Side-Chain Choices in a Minibinder for a DUF1311 Protein

A loop tryptophan stands out among the alanines, leucines and valines that line much of this site on the DUF1311 domain-containing protein from Xanthobacter autotrophicus.

The target sequence is: MKARYQFLPALLLAAGSVVSGFMATALPAWAGSGADAIIAACLARTEDDKGDRRSCIGIVADACLGSGDMSTSAQVGCYDGELKAWDVRLNTYYKKVLADLPAKSARQLRESERSWIETRKTTCAFYDVFYEGGTMARPMAADCYNRMTAERVLFLKSFADGVGDR

The starting design, a helical minibinder of 90 residues, is: SKMREIKKLFMKFIAVLVLSSDKLDELANNGKLTPEEVEEKFEAMKKIFKKFAKTAQSFLNNGYSDEDLEELKKLIEELKEVMKELKKAS

Here is the predicted structure of the unmutated complex.
């Protein structure tokens, strides 16, 4: 095989001019993973309706999960693929909010983040305990970890968007 | 509202399209598919995308219909089936 193929731009060009308003925002050059680009595009489209941001949770994992049979490790891989994109945003928004706070308030956010990290760990570990011996435990725990991380990102984003309004 | 639903369907379709395209690129670059198989999968994806774009345009031009929404959902599932086939080729 010679040069690397780039099928996404070719697919988008094949549509011609028909759906420019809804699809054009997906065209930017993808420097990172596809998961990151998808979540960025989804969040950008929901800027005018913050209540719809939750619809972005699972959008990559759902697209990765096919119909029919998948191994448990493949299912976990789909959730972990999305999680990486949320984790980058978790760190970005956490740092942004933290940097805007006076020292006393920053300590409160740090304490909240530590408590949340532990809560995520113990909450998602419960799937292993409850479904011990079942094939659903690992994918369900991975889904839990992804969902809780995404929810925390949206919580932090709401404050990060409000930087300067105080 | 129906506009919120169509926007959500667009994002779902784009997500499947991006992941499918990335997977096809991977398989082509790694030699896991013959050139004929690569072309076959690309043409299948292109056909689905064109039909999705046409249905979405009809929806935007003619107002919100349940028939168009159901067709958009169906096309998302068709593209997911292509993605499933690509994963099996891995």
């Amino acid at each position: 095989m010679k040069a690397r193929y780039q099928f996404l731009p070719a697919l988008l060009l094949a549509a011609g001019s028909v759906v420019s308003g809804f699809m054009a925002t997906a065209l930017p050059a993808w420097a990172g993973s596809g998961a990151d680009a998808i979540i960025a595009a989804c969040l950008a489209r929901t800027e005018d309706d913050k209540g719809d941001r939750r619809s972005c949770i699972g959008i990559v994992a759902d697209a990765c999960l096919g119909s029919g049979d998948m191994s448990t490790s493949a299912q976990v891989g789909c959730y972990d693929g999305e999680l990486k994109a949320w984790d980058v945003r978790l760190n970005t928004y956490y740092k942004k909010v933290l940097a805007d706070l006076p020292a006393k308030s920053a300590r409160q956010l740090r304490e909240s983040e530590r408590s949340w990290i532990e809560t995520r760990k113990t909450t998602c570990a419960f799937y292993d305990v409850f479904y011990e011996g079942g094939t659903m435990a690992r994918p369900m725990a991975a889904d839990c970890y992804n969902r809780m991380t995404a929810e925390r990102v949206l919580f932090l984003k709401s404050f990060a968007d409000g930087v300067g309004d105080r | 509202s129906k506009m919120r639903e169509i926007k959500k369907l667009f994002m779902k379709f784009i997500a499947v399209l991006v992941l499918s395209s990335d997977k096809l690129d991977e398989l082509a670059n790694n030699g896991k598919l013959t050139p004929e198989e690569v072309e076959e999968k690309f043409e299948a994806m292109k056909k689905i995308f064109k039909k999705f774009a046409k249905t979405a345009q009809s929806f935007l031009n003619n107002g919100y219909s349940d028939e168009d929404l159901e067709e958009l959902k169906k096309l998302i599932e068709e593209l997911k089936e292509v993605m499933k086939e690509l994963k099996k080729a891995s």

All structures and effects on binding are computed judgments from a model of the interface, not measurements. Each design is made from and compared with the incumbent, the best design so far, and a mutation is carried forward only if it improves on it.

The first design carries Val18→Leu in the binder's first helix and is predicted to bind far worse. Valine fits against target Leu8, Trp30 and Ile38, whereas the leucine variant cannot be placed reliably on the target. Both side chains are hydrophobic, so size or shape is the likely difficulty.

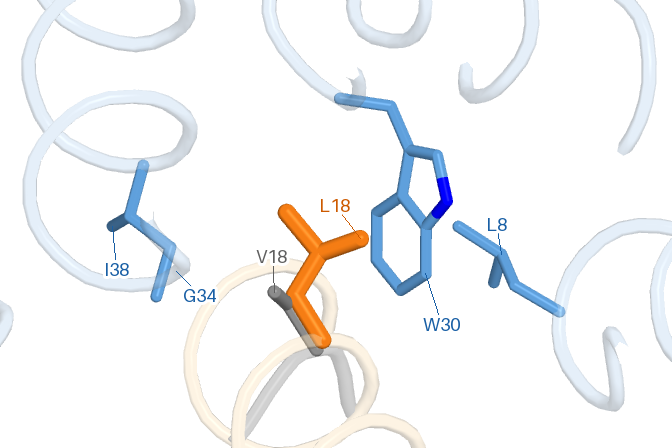
Val18→Leu, with the old side chain in gray, the new one in orange and target Leu8, Trp30, Gly34 and Ile38 in blue. Throughout, dashed lines are the polar contacts of just the one model drawn; only those that persist from model to model count as bonds in the text.

In the second helix, Phe49→Thr is predicted to be tolerated. The ring covers target Leu11, Leu12, Ala15 and Met23, while threonine meets target Ala14 and Ala15. A large aromatic group seems dispensable here, but with no gain the incumbent stays.

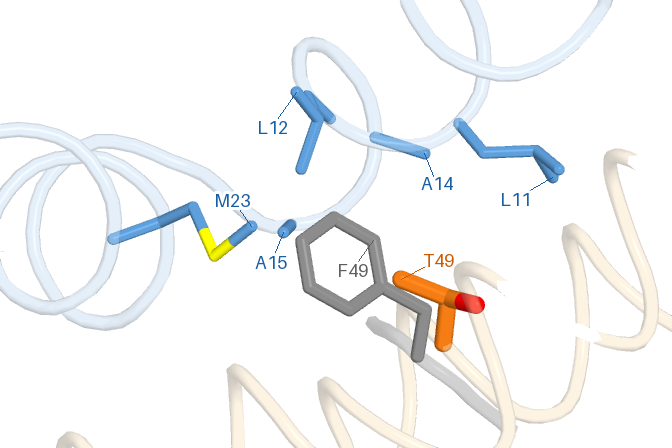
Phe49→Thr beside target Leu11, Leu12, Ala14, Ala15 and Met23.

Asp22→Glu, in the first helix, is computed to be favorable. Aspartate only grazes target Gly34. Glutamate hydrogen-bonds to that residue's backbone and to target Tyr5, against which it also rests. The extra methylene probably brings the carboxylate within reach of these partners. This design becomes the incumbent.

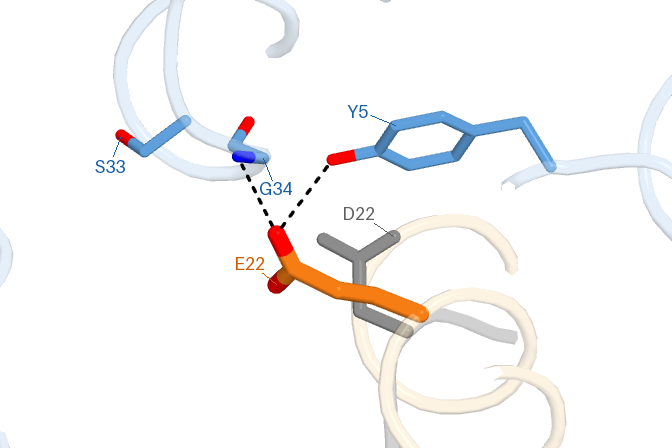
Asp22→Glu near target Tyr5, Ser33 and Gly34.

With Leu17→Lys in the same helix, the design is predicted to bind much worse. Leucine lies against target Leu8 and Leu11, and lysine yields no dependable complex. Burying a charge against two leucines would plausibly be costly.

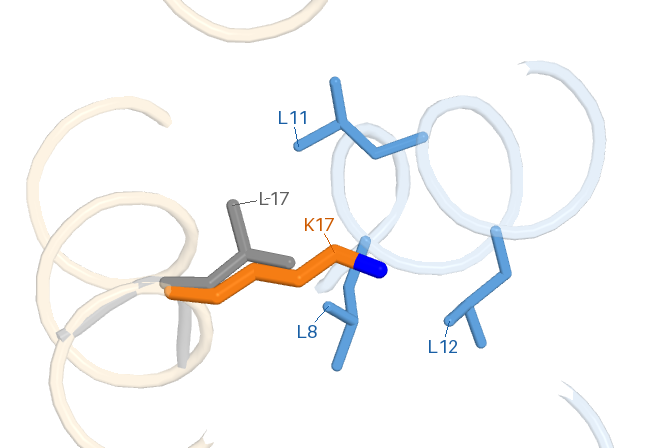
Leu17→Lys, laid onto the earlier design's pose, with target Leu8, Leu11 and Leu12.

Phe42→Met, in the second helix, is computed to be neutral. Phenylalanine spans target Phe7, Ala10 and Leu11, of which methionine keeps only Phe7. A flexible hydrophobic chain is apparently an adequate substitute, though the incumbent retains its ring.

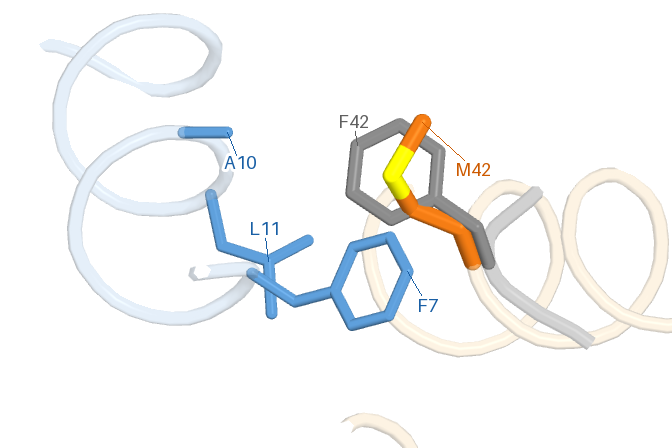
Phe42→Met beside target Phe7, Ala10 and Leu11.

Back in the first helix, Glu22→Ala is predicted to be severely damaging. Alanine makes no lasting contact, giving up the hydrogen bonds to target Tyr5 and Gly34, and binder Asp25 loses its hold on target Tyr5 and Phe7. Taken with aspartate, this suggests that the position benefits from both reach and a hydrogen-bonding tip.

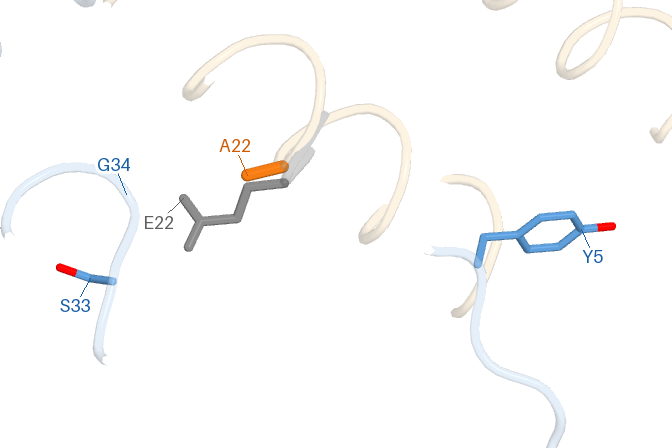
Glu22→Ala near target Tyr5, Ser33 and Gly34.

Phe49→Thr, now made alongside binder Glu22, is predicted to be advantageous. Contacts with target Leu11, Leu12, Ala15 and Val19 give way to contacts with target Ala14 and Ala15. Elsewhere, binder Ala28 and Asn29 engage target Tyr5 as binder Glu22 releases it. The smaller side chain may let the helices settle differently, and its earlier neutral result suggests that a mutation's value depends on its background. The incumbent now carries Glu22 and Thr49.

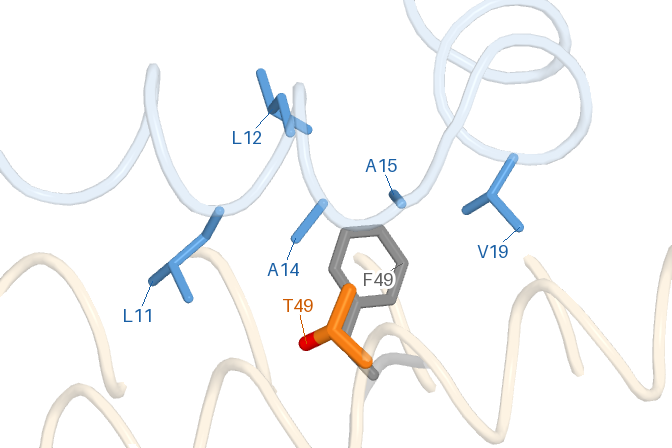
Phe49→Thr beside target Leu11, Leu12, Ala14, Ala15 and Val19.

The next design, with Val18→Met in the first helix, is predicted to bind far worse. Valine touches target Leu8, Gly34 and Ile38, while methionine touches target Leu8, Trp30 and Ile38. The binder's third helix even gains contacts, so contacts alone do not explain the result. Since leucine also fares badly, the space probably suits a compact side chain.

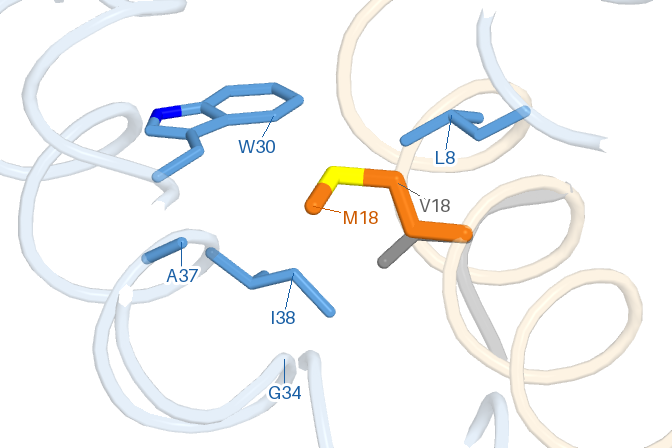
Val18→Met among target Leu8, Trp30, Gly34, Ala37 and Ile38.

Lys7→Asn, early in the first helix, leaves predicted binding about the same and is not kept. Lysine lies along target Phe22 and Arg45, whereas asparagine merely brushes that phenylalanine. The lysine's contacts appear to contribute little.

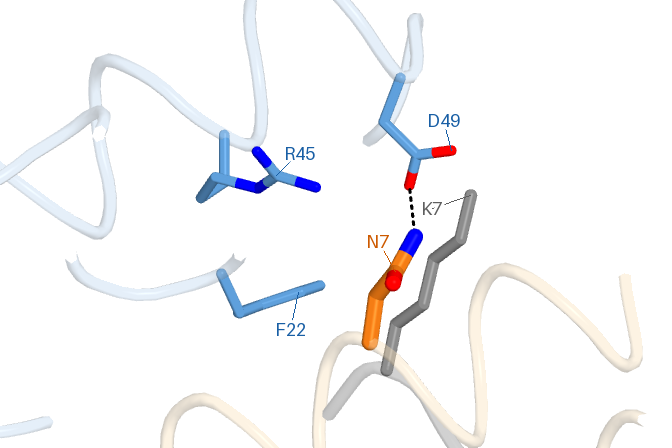
Lys7→Asn near target Phe22, Arg45 and Asp49.

Further along that helix, Leu19→Ser is computed to be strongly unfavorable. Leucine bridges target Ile38, Ala63 and Cys64, and with serine the model finds no convincing arrangement of the two proteins. A small polar group presumably cannot cover this nonpolar patch.

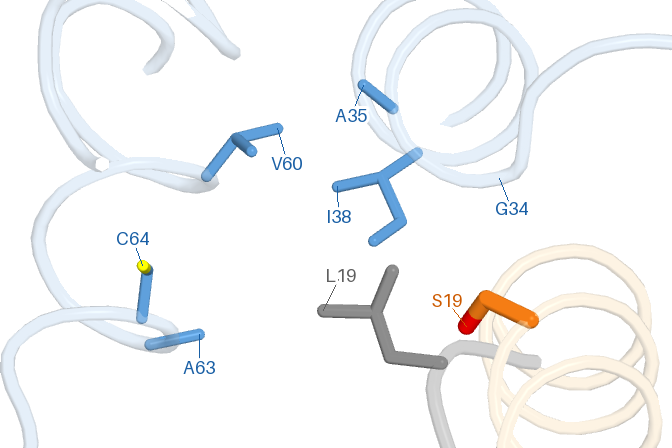
Leu19→Ser among target residues including Ile38, Val60, Ala63 and Cys64.

The design with Phe10→Glu, also in the first helix, is predicted to bind better. Phenylalanine leans on target Phe22, while glutamate touches target Val18 and forms a salt bridge with target Arg45. Binder Arg4 also gains a salt bridge, to target Asp52. Pairing charges at the edge of the hydrophobic surface seems worth more than the aromatic contact. Glu10 joins the incumbent.

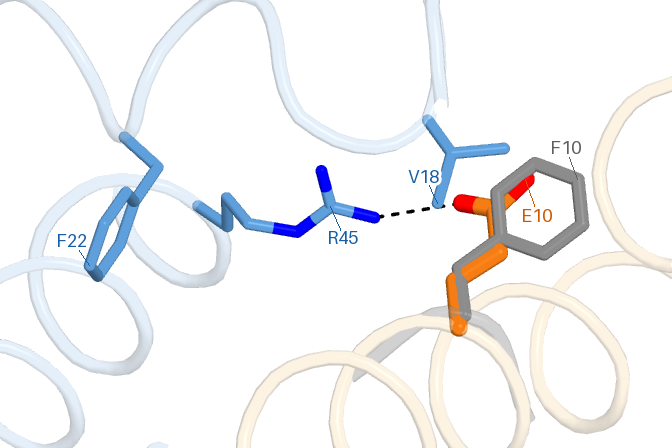
Phe10→Glu beside target Val18, Phe22 and Arg45.

At the neighboring binder position, Met11→Ala is predicted to be damaging. Methionine reaches across target Ile38, Ala41, Cys42 and Ile59, but alanine only skims target Arg45 and Ile59. The shortened side chain likely leaves a hydrophobic hollow unfilled.

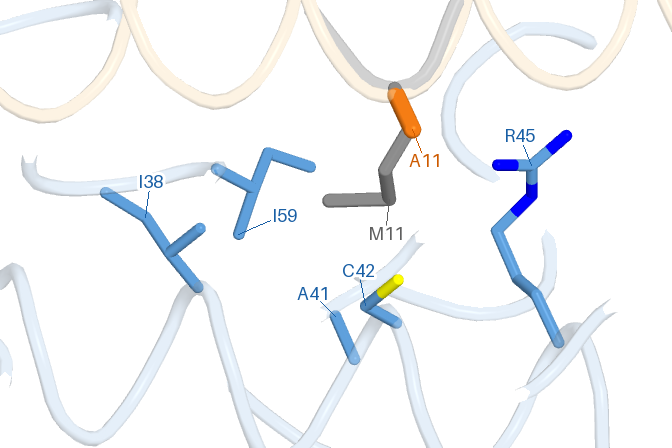
Met11→Ala among target Ile38, Ala41, Cys42, Arg45 and Ile59.

Arg4→His, near the binder's amino terminus, is predicted to be tolerated. Histidine gives up the salt bridge to target Asp52 and scarcely reaches that residue. This peripheral ion pair may be worth little because water competes for both charges. The incumbent keeps arginine.

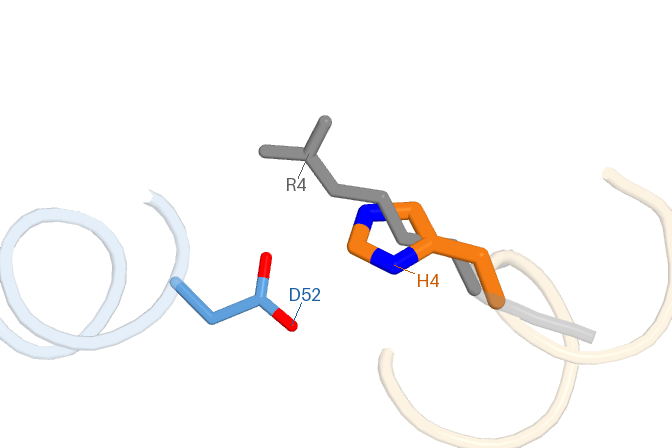
Arg4→His near target Asp52.

In the second helix, Ala56→Leu makes little computed difference and is not retained. Leucine rests on target Val18, which alanine hardly reaches, but binder Ile14 and Phe52 lose contact with that same valine. The added bulk seems only to exchange one source of packing for another.

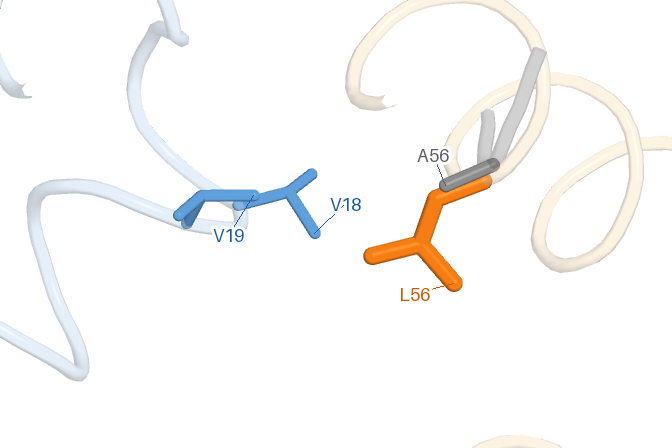
Ala56→Leu beside target Val18 and Val19.

Lys50→Arg, in the same helix, is computed to be neutral, so lysine stays. The charge is preserved while the contact with target Ala14 loosens. Neither side chain forms a salt bridge with the target, which may explain the indifference.

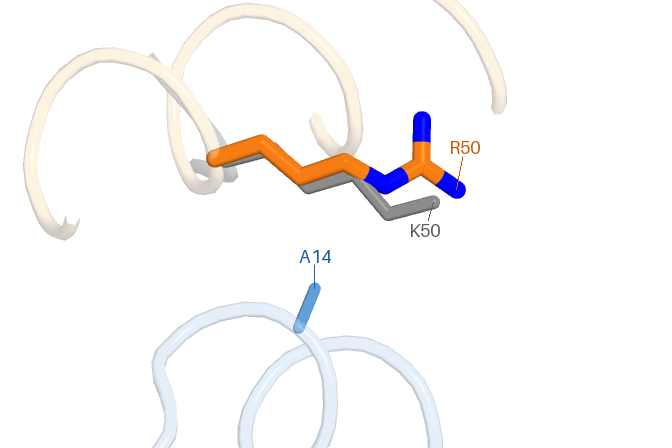
Lys50→Arg near target Ala14.

With Met11→Ile in the first helix, the design is predicted to bind worse. Isoleucine keeps target Cys42 and Ile59 and adds target Arg45, but loses target Ile38 and Ala41. Read together with alanine, this suggests that methionine's long, unbranched shape matters as well as its hydrophobicity.

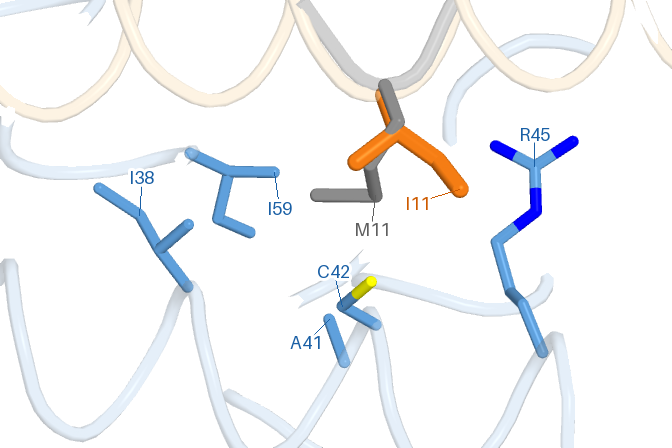
Met11→Ile among target Ile38, Ala41, Cys42, Arg45 and Ile59.

Met45→Glu, in the second helix, is predicted to be highly damaging. Methionine sits against target Leu11, and the glutamate variant has no trustworthy bound structure. The carboxylate would probably face a nonpolar surface with no opposite charge to offset its burial.

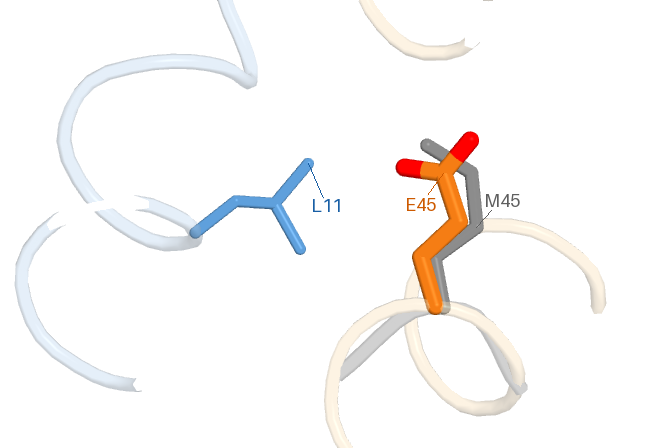
Met45→Glu, laid onto the earlier design's pose, with target Leu11.

The best design overall combines Phe10→Glu, Asp22→Glu and Phe49→Thr. It has a confidently modelled interface and is predicted to bind far better than the starting design.

Its sequence is: SKMREIKKLEMKFIAVLVLSSEKLDELANNGKLTPEEVEEKFEAMKKITKKFAKTAQSFLNNGYSDEDLEELKKLIEELKEVMKELKKAS

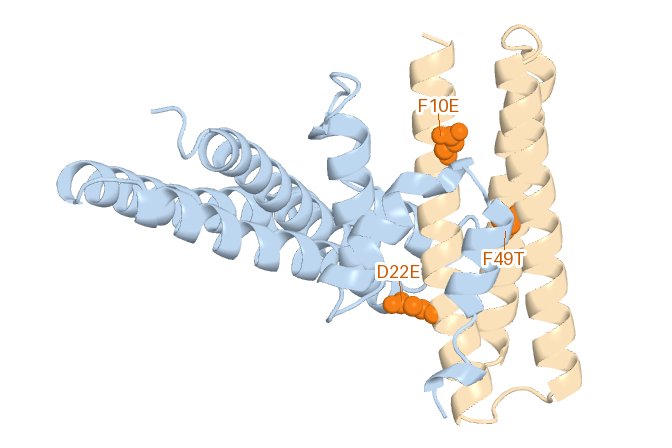
The whole final complex, with the target in pale blue, the binder in pale orange and the side chains that differ from the start as orange spheres.

For this target, the predictions favor a binder with a closely fitted hydrophobic center. Binder Leu17 and Met45 cover target Leu11, while a compact valine at binder position 18, a leucine at 19 and a long methionine at 11 gather around target Ile38. Flanking this center, they favor glutamate at binder position 10, opposite target Arg45, and at 22, within reach of the backbone of target Gly34. With the latter in place, a small threonine is preferred to phenylalanine at binder position 49.

Binder positions 4, 7, 42, 50 and 56 accept the substitutions tried with little predicted effect. The changes to avoid, by the same predictions, are a charge at 17 or 45, a larger side chain at 18, a small polar one at 19, a short or branched one at 11, and loss of the hydrogen-bonding group at 22.